Student: This site on the ribonuclease VapC mixes hydrophobic helix surfaces with an arginine-rich loop and scattered acidic groups. How does a nanobody cover the greasy parts while satisfying their polar neighbours?

The target: MQNTAGVIVDTSVWVDYLRGRNSGRATPLAELINQRQAILCGIVLAEILNGVRSPQERLHLNDLLNALPYRETSRHTWLRAGELAHSLRSQGFPTPLSDLILAALALEHRCALLTYDRHFHRIPRLPLYQPA

The starting nanobody: QVQLQESGGGLVQAGGSLRLSCAASRSLLSGYLMNWYRQPPGMQRELVATIFPGGGTIYADSVKGRFTISRDRARNTVYLQMNSLKPEDTGVYYCNAFRLRRRGSRADHYWGQGTQVTVSS

Predicted starting complex, target first:
Amino acid sequence: MQNTAGVIVDTSVWVDYLRGRNSGRATPLAELINQRQAILCGIVLAEILNGVRSPQERLHLNDLLNALPYRETSRHTWLRAGELAHSLRSQGFPTPLSDLILAALALEHRCALLTYDRHFHRIPRLPLYQPA
Amino acid sequence: QVQLQESGGGLVQAGGSLRLSCAASRSLLSGYLMNWYRQPPGMQRELVATIFPGGGTIYADSVKGRFTISRDRARNTVYLQMNSLKPEDTGVYYCNAFRLRRRGSRADHYWGQGTQVTVSS
């Protein structure tokens, strides 16, 4: 868990935070944002923007999101996601590719992943961010 | 209905400081992203700073290290402390409150009327 280069935050965590849920509670995402350790990636960006109805609201939200640290998804990332997908399916745990690209990106950059979803525990060596 | 009222703008010499305030007409600040935008003369409005509901902050590169956004929940007020001001910071500064609703719903957003900041060289 220690010595990670940052924390990739999945879509559901971002959406809850942006909607103001748990605003009166300590949340790890606020601290990660302040430390510039909350990392955005393309699939999460696309999923957040897909949930917004109007072009003006999308532009507004994109302004906010463009100020966050960002990691690009490379061909190597996709190949690793494919390998994970095959491996997990062979074990009887088919997993959505969108989740596996997040896991692959986290492994590639030695980042932790912040998620509500417990199925990520099945992915070998994937650090899952644990709030203090 | 929410109303946002900016104050604290004015004329200042380069290198000086100003503090902008954005007062909200009701206790909405705990659930909203609160933003400062600015519109330089002849240009489009641009994001300057954001404070998230949970307290995280982000800044445009052009103001990072010089500007600080903060929120006082008891006073329903958001502040923008602007230090080391440059002529390029001149513009109308707008407060904005923004909150996403459930997926597919139109987001809540409100704008203030703006306050003029002029930085002379």

Tutor: Every structure and binding outcome here is computed, not measured. Numbering is sequential along each chain, not an antibody scheme. Initially, binder CDR2 lies against target Y17, I33 and L64, while CDR3 meets target L18, R19, E57 and H60.

Student: What happens with S30N in CDR1 and G54D in CDR2?

Tutor: The variant is predicted to bind better and becomes the running best. Binder G54 hardly reaches the target, whereas D54 packs against target Y17 and A30 and hydrogen-bonds to Y17 and the backbone of L29 and A30. Binder position 30 loses its backbone bond to target S23. Aspartate, a good hydrogen-bond acceptor, seems the likelier contributor, though neither edit is isolated.

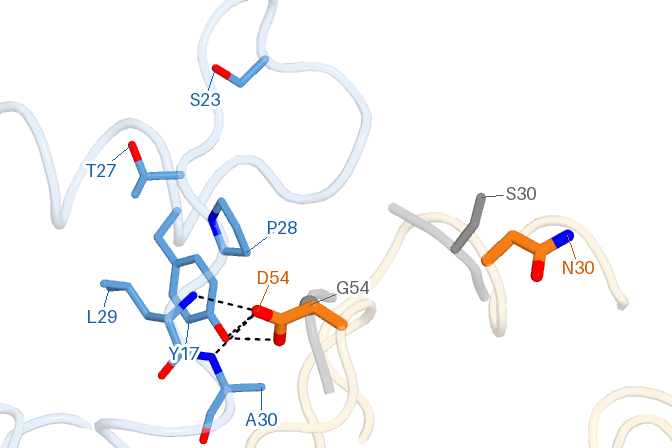
G54D and S30N near target Y17, S23, L29 and A30, with old side chains gray, new ones orange and target residues blue. Here and below, any dashes link polar atoms that lie close in one sampled model; the text follows the consensus of the predictions, so the two can differ.

Student: And I58K in CDR2 with F98L in CDR3?

Tutor: That is a large predicted loss. In the running best, binder I58 rests on target L64 and A67, and binder F98 on target L61. The variant cannot be placed reliably, so I can only infer that a charge suits this hydrophobic surface poorly, or that leucine cannot replace the ring.

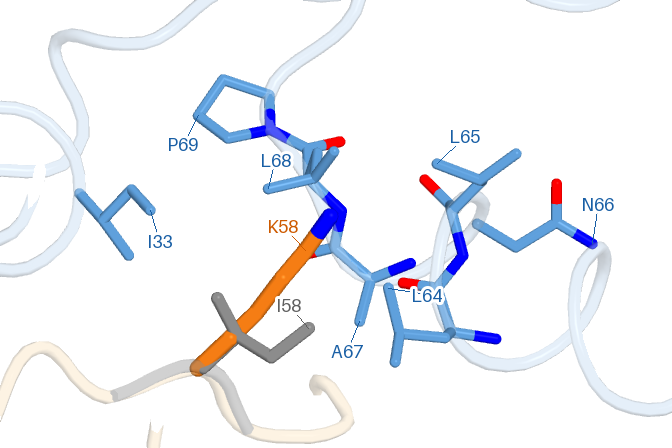
I58K laid onto the earlier design's pose, near target I33, L64 and A67.

Student: What about D54F with the CDR3 edits R102Q and A107H?

Tutor: Predicted affinity is lower. Binder F54 lies against target Y17 and the adjoining loop but lacks aspartate's hydrogen bonds. Binder H107 loses alanine's packing and backbone bond with target E57, while binder Q102 settles against target R19. The added packing may not repay the lost bonds.

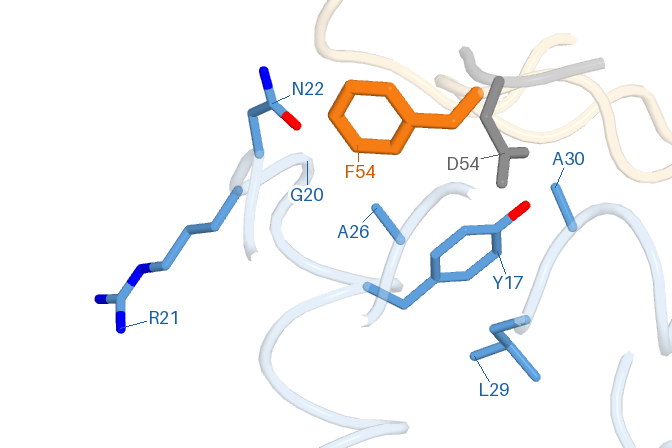
D54F among target Y17, G20, R21, N22 and A26.

Student: How do G56A and T57I fare in CDR2?

Tutor: Predicted binding is essentially unchanged, so neither is kept. Binder A56 packs against target A30 and I33, which glycine only grazes. Binder position 57 keeps its backbone bond to target N34 but loses the hydroxyl's bond, and binder I58 leaves target L64. Gains and losses may cancel.

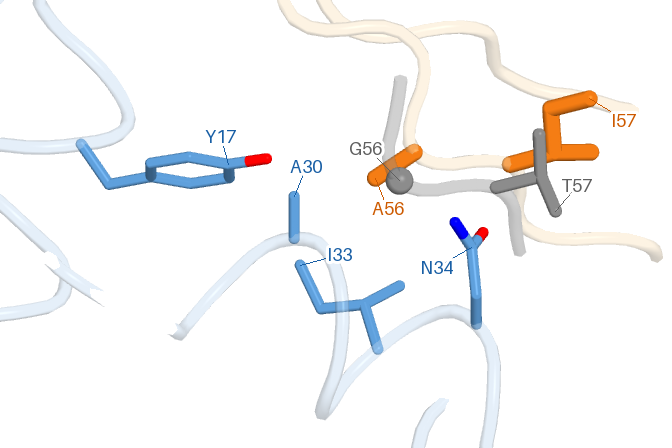
G56A and T57I beside target Y17, A30, I33 and N34.

Student: What do F98I and A107Y do?

Tutor: They underperform badly in silico. No trustworthy pose shows what replaces binder F98's contact with target L61, or binder A107's with target E57. Losing a flat ring at one position or adding bulk at the other could be responsible.

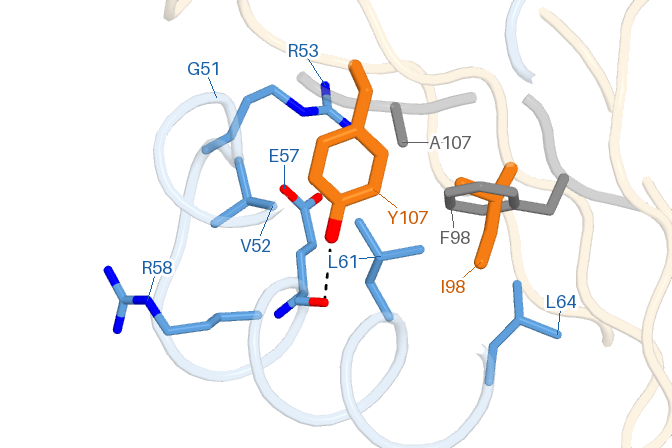
A107Y and F98I with target R53, E57, L61 and L64.

Student: And G31S in CDR1 with T57M?

Tutor: The predicted effect is positive, and both join the running best. Binder S31, like glycine, only brushes target R19, G20 and R21. Binder M57 keeps the backbone bond to target N34 and gives up threonine's side-chain bond. These contacts do not explain the gain.

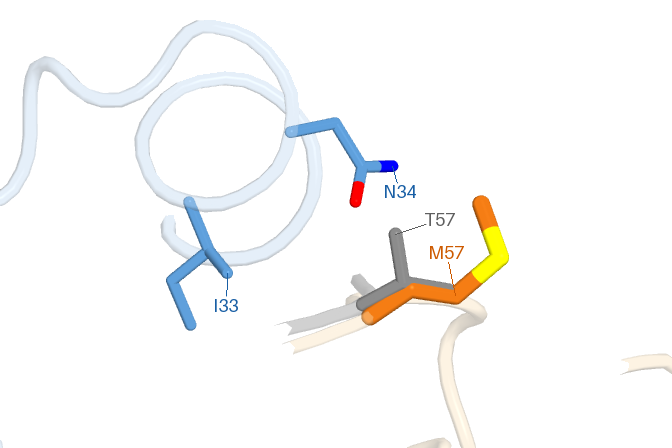
T57M beside target I33 and N34.

Student: What about G56V with L100T in CDR3?

Tutor: This variant is predicted to bind far worse. Binder L100 packs against target L18 and pairs with its backbone; the smaller, polar threonine does neither and sits against target E57. Binder V56 reaches target A30 and I33, but binder D54 stops packing on that alanine. Losing a hydrophobic anchor and crowding CDR2 are both plausible causes.

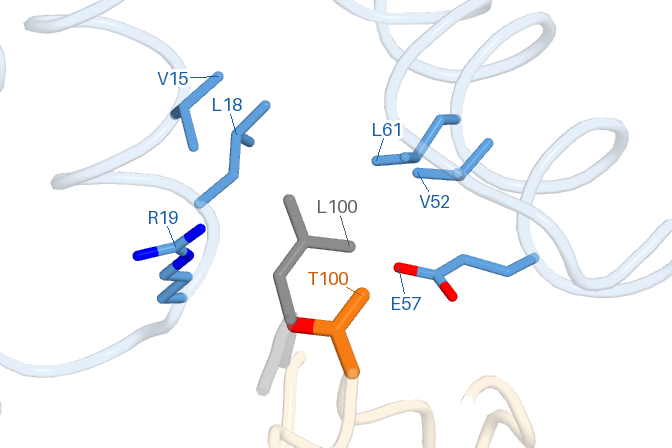
L100T with target V15, L18, R19, E57 and L61.

Student: How about D54L with S105P in CDR3?

Tutor: It underperforms in silico. Binder L54 touches target Y17 and G20 but cannot hydrogen-bond through its side chain. Binder S105 bonds to the backbone of target G51 and R53, whereas proline, lacking both hydroxyl and amide hydrogen, makes no lasting contact. Either loss of polar pairing could matter.

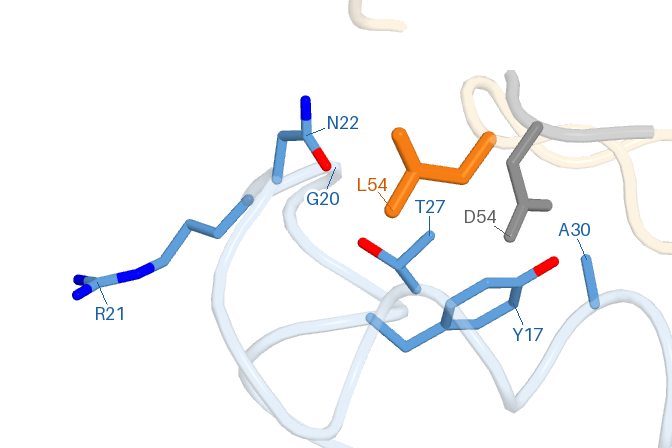
D54L near target Y17, G20, T27 and A30.

Student: What comes of N30P and G56L?

Tutor: Predicted affinity is far lower. Binder N30 only skims target R21, and binder G56 the target helix around A30 and I33. The variant's placement is too uncertain to read contacts from. Proline might distort CDR1, or leucine might not fit against that helix.

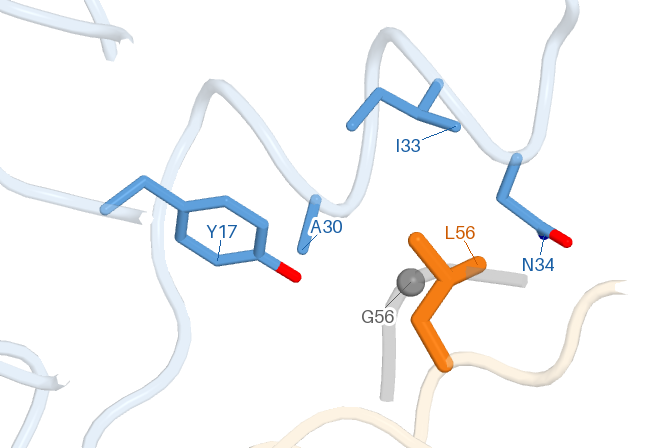
G56L with target Y17, A30, I33 and N34.

Student: And F98I together with L100I?

Tutor: The predicted effect is strongly negative. Binder position 98 shifts from target H60 and L61 to E57 and H60. Binder I100 meets target E57 and L61, abandoning the packing and backbone bond with target L18. Both edits preserve hydrophobicity, which suggests that shape matters: isoleucine branches right beside the backbone.

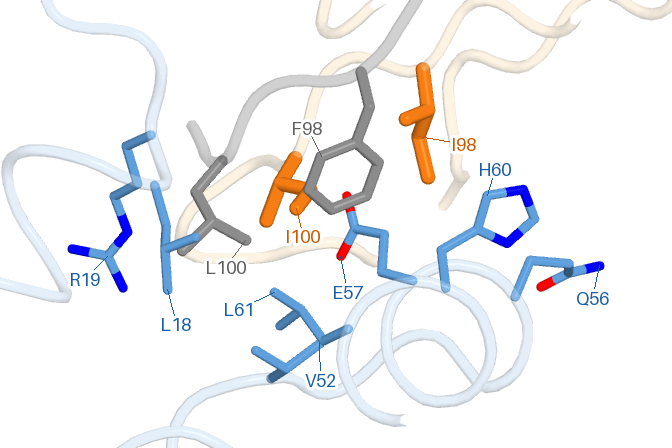
L100I and F98I with target L18, E57, H60 and L61.

Student: What if G56V, I58L and L100I are combined?

Tutor: The result is a large predicted loss. Binder I100 still touches target L18, but without the backbone bond. Binder L58 retains target L64 and A67, trading L68 for I33. Binder V56 meets target A30 and I33, while binder G55 and M57 lose their backbone bonds to target N34. Hydrophobic contact may be coming at the expense of backbone alignment.

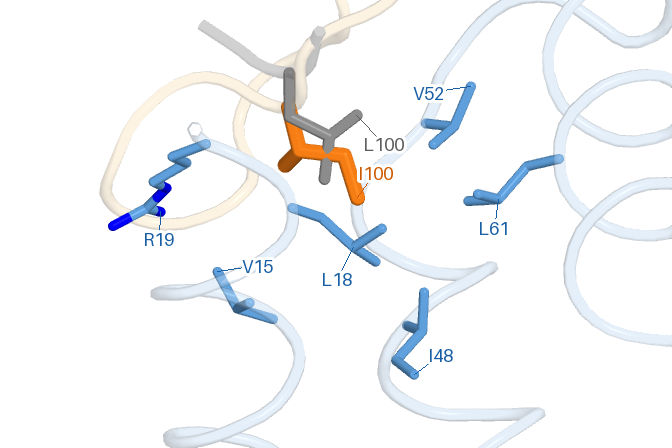
L100I among target V15, L18, R19 and L61.

Student: What about Y59W in CDR2 and R101Q in CDR3?

Tutor: Predicted affinity stays about level, and the running best stands. Either ring at binder position 59 hardly reaches target A67. Binder position 101 bonds to target R19 through its backbone, which glutamine preserves. A salt bridge appears between binder R106 and target E57, without evident net benefit.

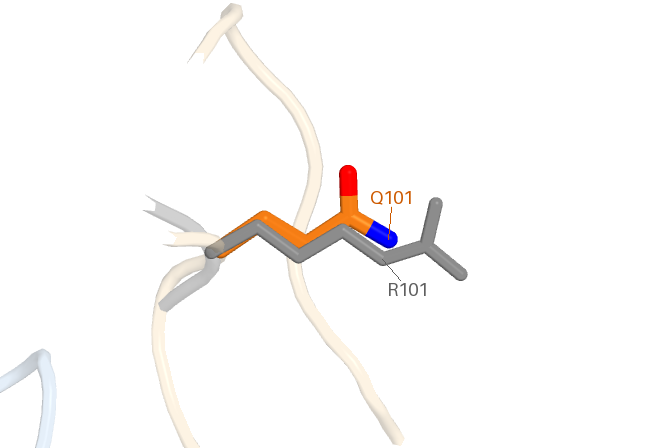
R101Q, with no target residue close enough to be drawn.

Student: How do P53S and G56A in CDR2 fare with R106G in CDR3?

Tutor: They outperform the running best in silico, and all are carried forward. Each replaces a residue with only glancing contact. Binder S53 hydrogen-bonds to target N22, binder A56 packs against target A30 and I33, and binder G106 pairs backbones with target G51, perhaps helped by glycine's flexibility. Binder N30 and R73 also gain bonds to target G24, although binder Y37 leaves target H60. No single edit can take the credit.

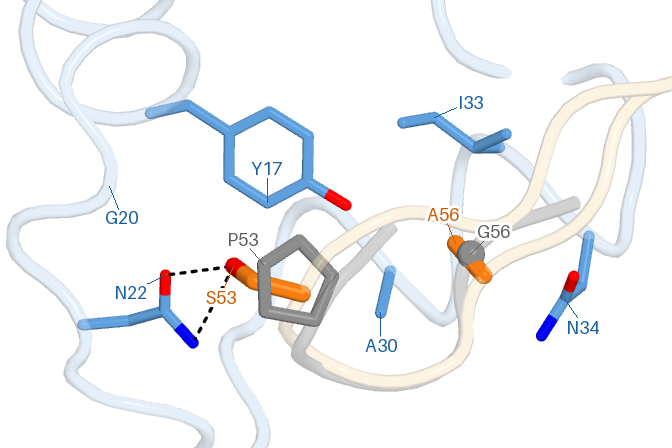
G56A and P53S with target G20, N22, A30 and I33.

Student: And Y32F in CDR1 with R101S?

Tutor: That variant is predicted to bind worse. Binder position 32 has no stable target contact either way. Binder S101 keeps the backbone bond to target R19 and removes a positive charge near target R53, which might be expected to help. Binder R73 loses its bond to target G24, but contacts at the edited positions do not explain the loss.

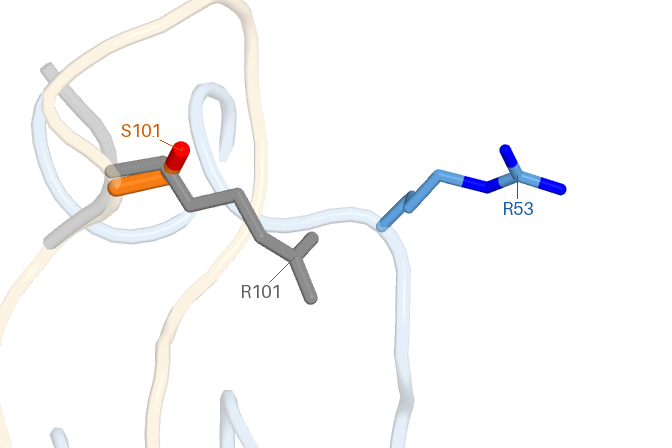
R101S near target R53.

Student: What do D54I and A56Y do?

Tutor: Predicted affinity is much lower. Binder I54 keeps packing on target Y17 and bonds to it through the backbone, but aspartate's bonds to target T27 vanish. Binder Y56 trades target A30 for R36 while still touching I33, and bonds to target N22 and N34 disappear nearby. Lost polarity and added bulk may together unseat CDR2.

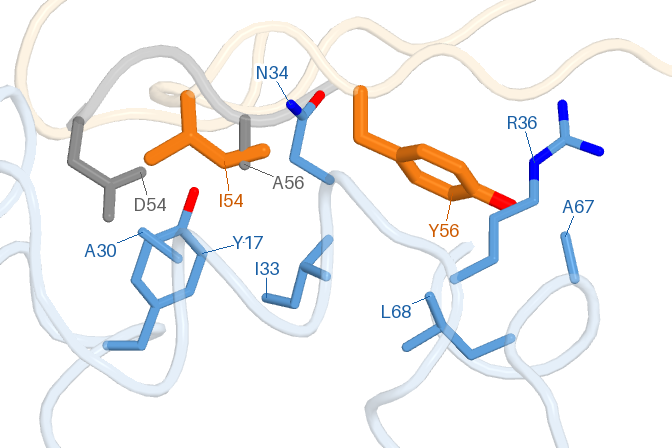
D54I and A56Y with target Y17, A30, I33, N34 and R36.

Student: Which design is best overall?

Tutor: The one carrying S30N, G31S, P53S, G54D, G56A, T57M and R106G. It is predicted to bind far better than the start, with a confidently modelled interface.

Its sequence: QVQLQESGGGLVQAGGSLRLSCAASRSLLNSYLMNWYRQPPGMQRELVATIFSDGAMIYADSVKGRFTISRDRARNTVYLQMNSLKPEDTGVYYCNAFRLRRRGSGADHYWGQGTQVTVSS

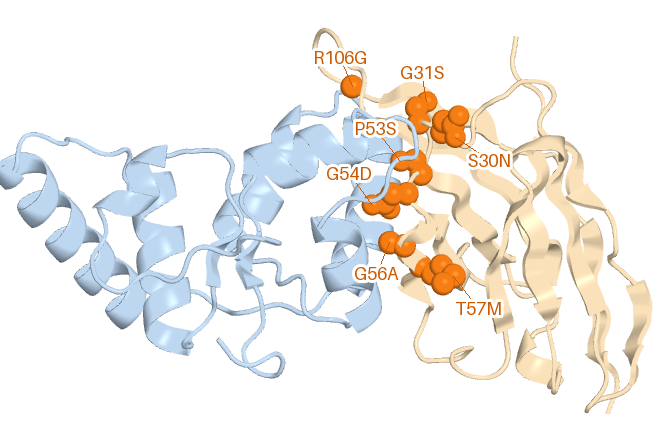
The whole final complex, target pale blue and binder pale orange, with side chains that differ from the start as orange spheres.

Student: So what does this target want from a binder?

Tutor: Because the edits come in groups, preferences at single positions are inferences. The predictions favor a hydrophobic centre: binder F52 and I58 around target I33, binder F98's ring on target L61, and leucine at binder position 100 on target L18.

Around it, they favor compact residues and hydrogen bonds: aspartate at 54 for target Y17 and T27, serine at 53 for target N22, nothing larger than alanine at 56, and glycine at 106 and alanine at 107, whose backbones engage target G51 and E57.

They disfavor variants with hydrophobic replacements at 54, bulk at 56 or 107, lysine at 58, aliphatic residues at 98, isoleucine or threonine at 100, or proline at 105. In these models, extra packing seldom pays when it displaces the surrounding hydrogen bonds.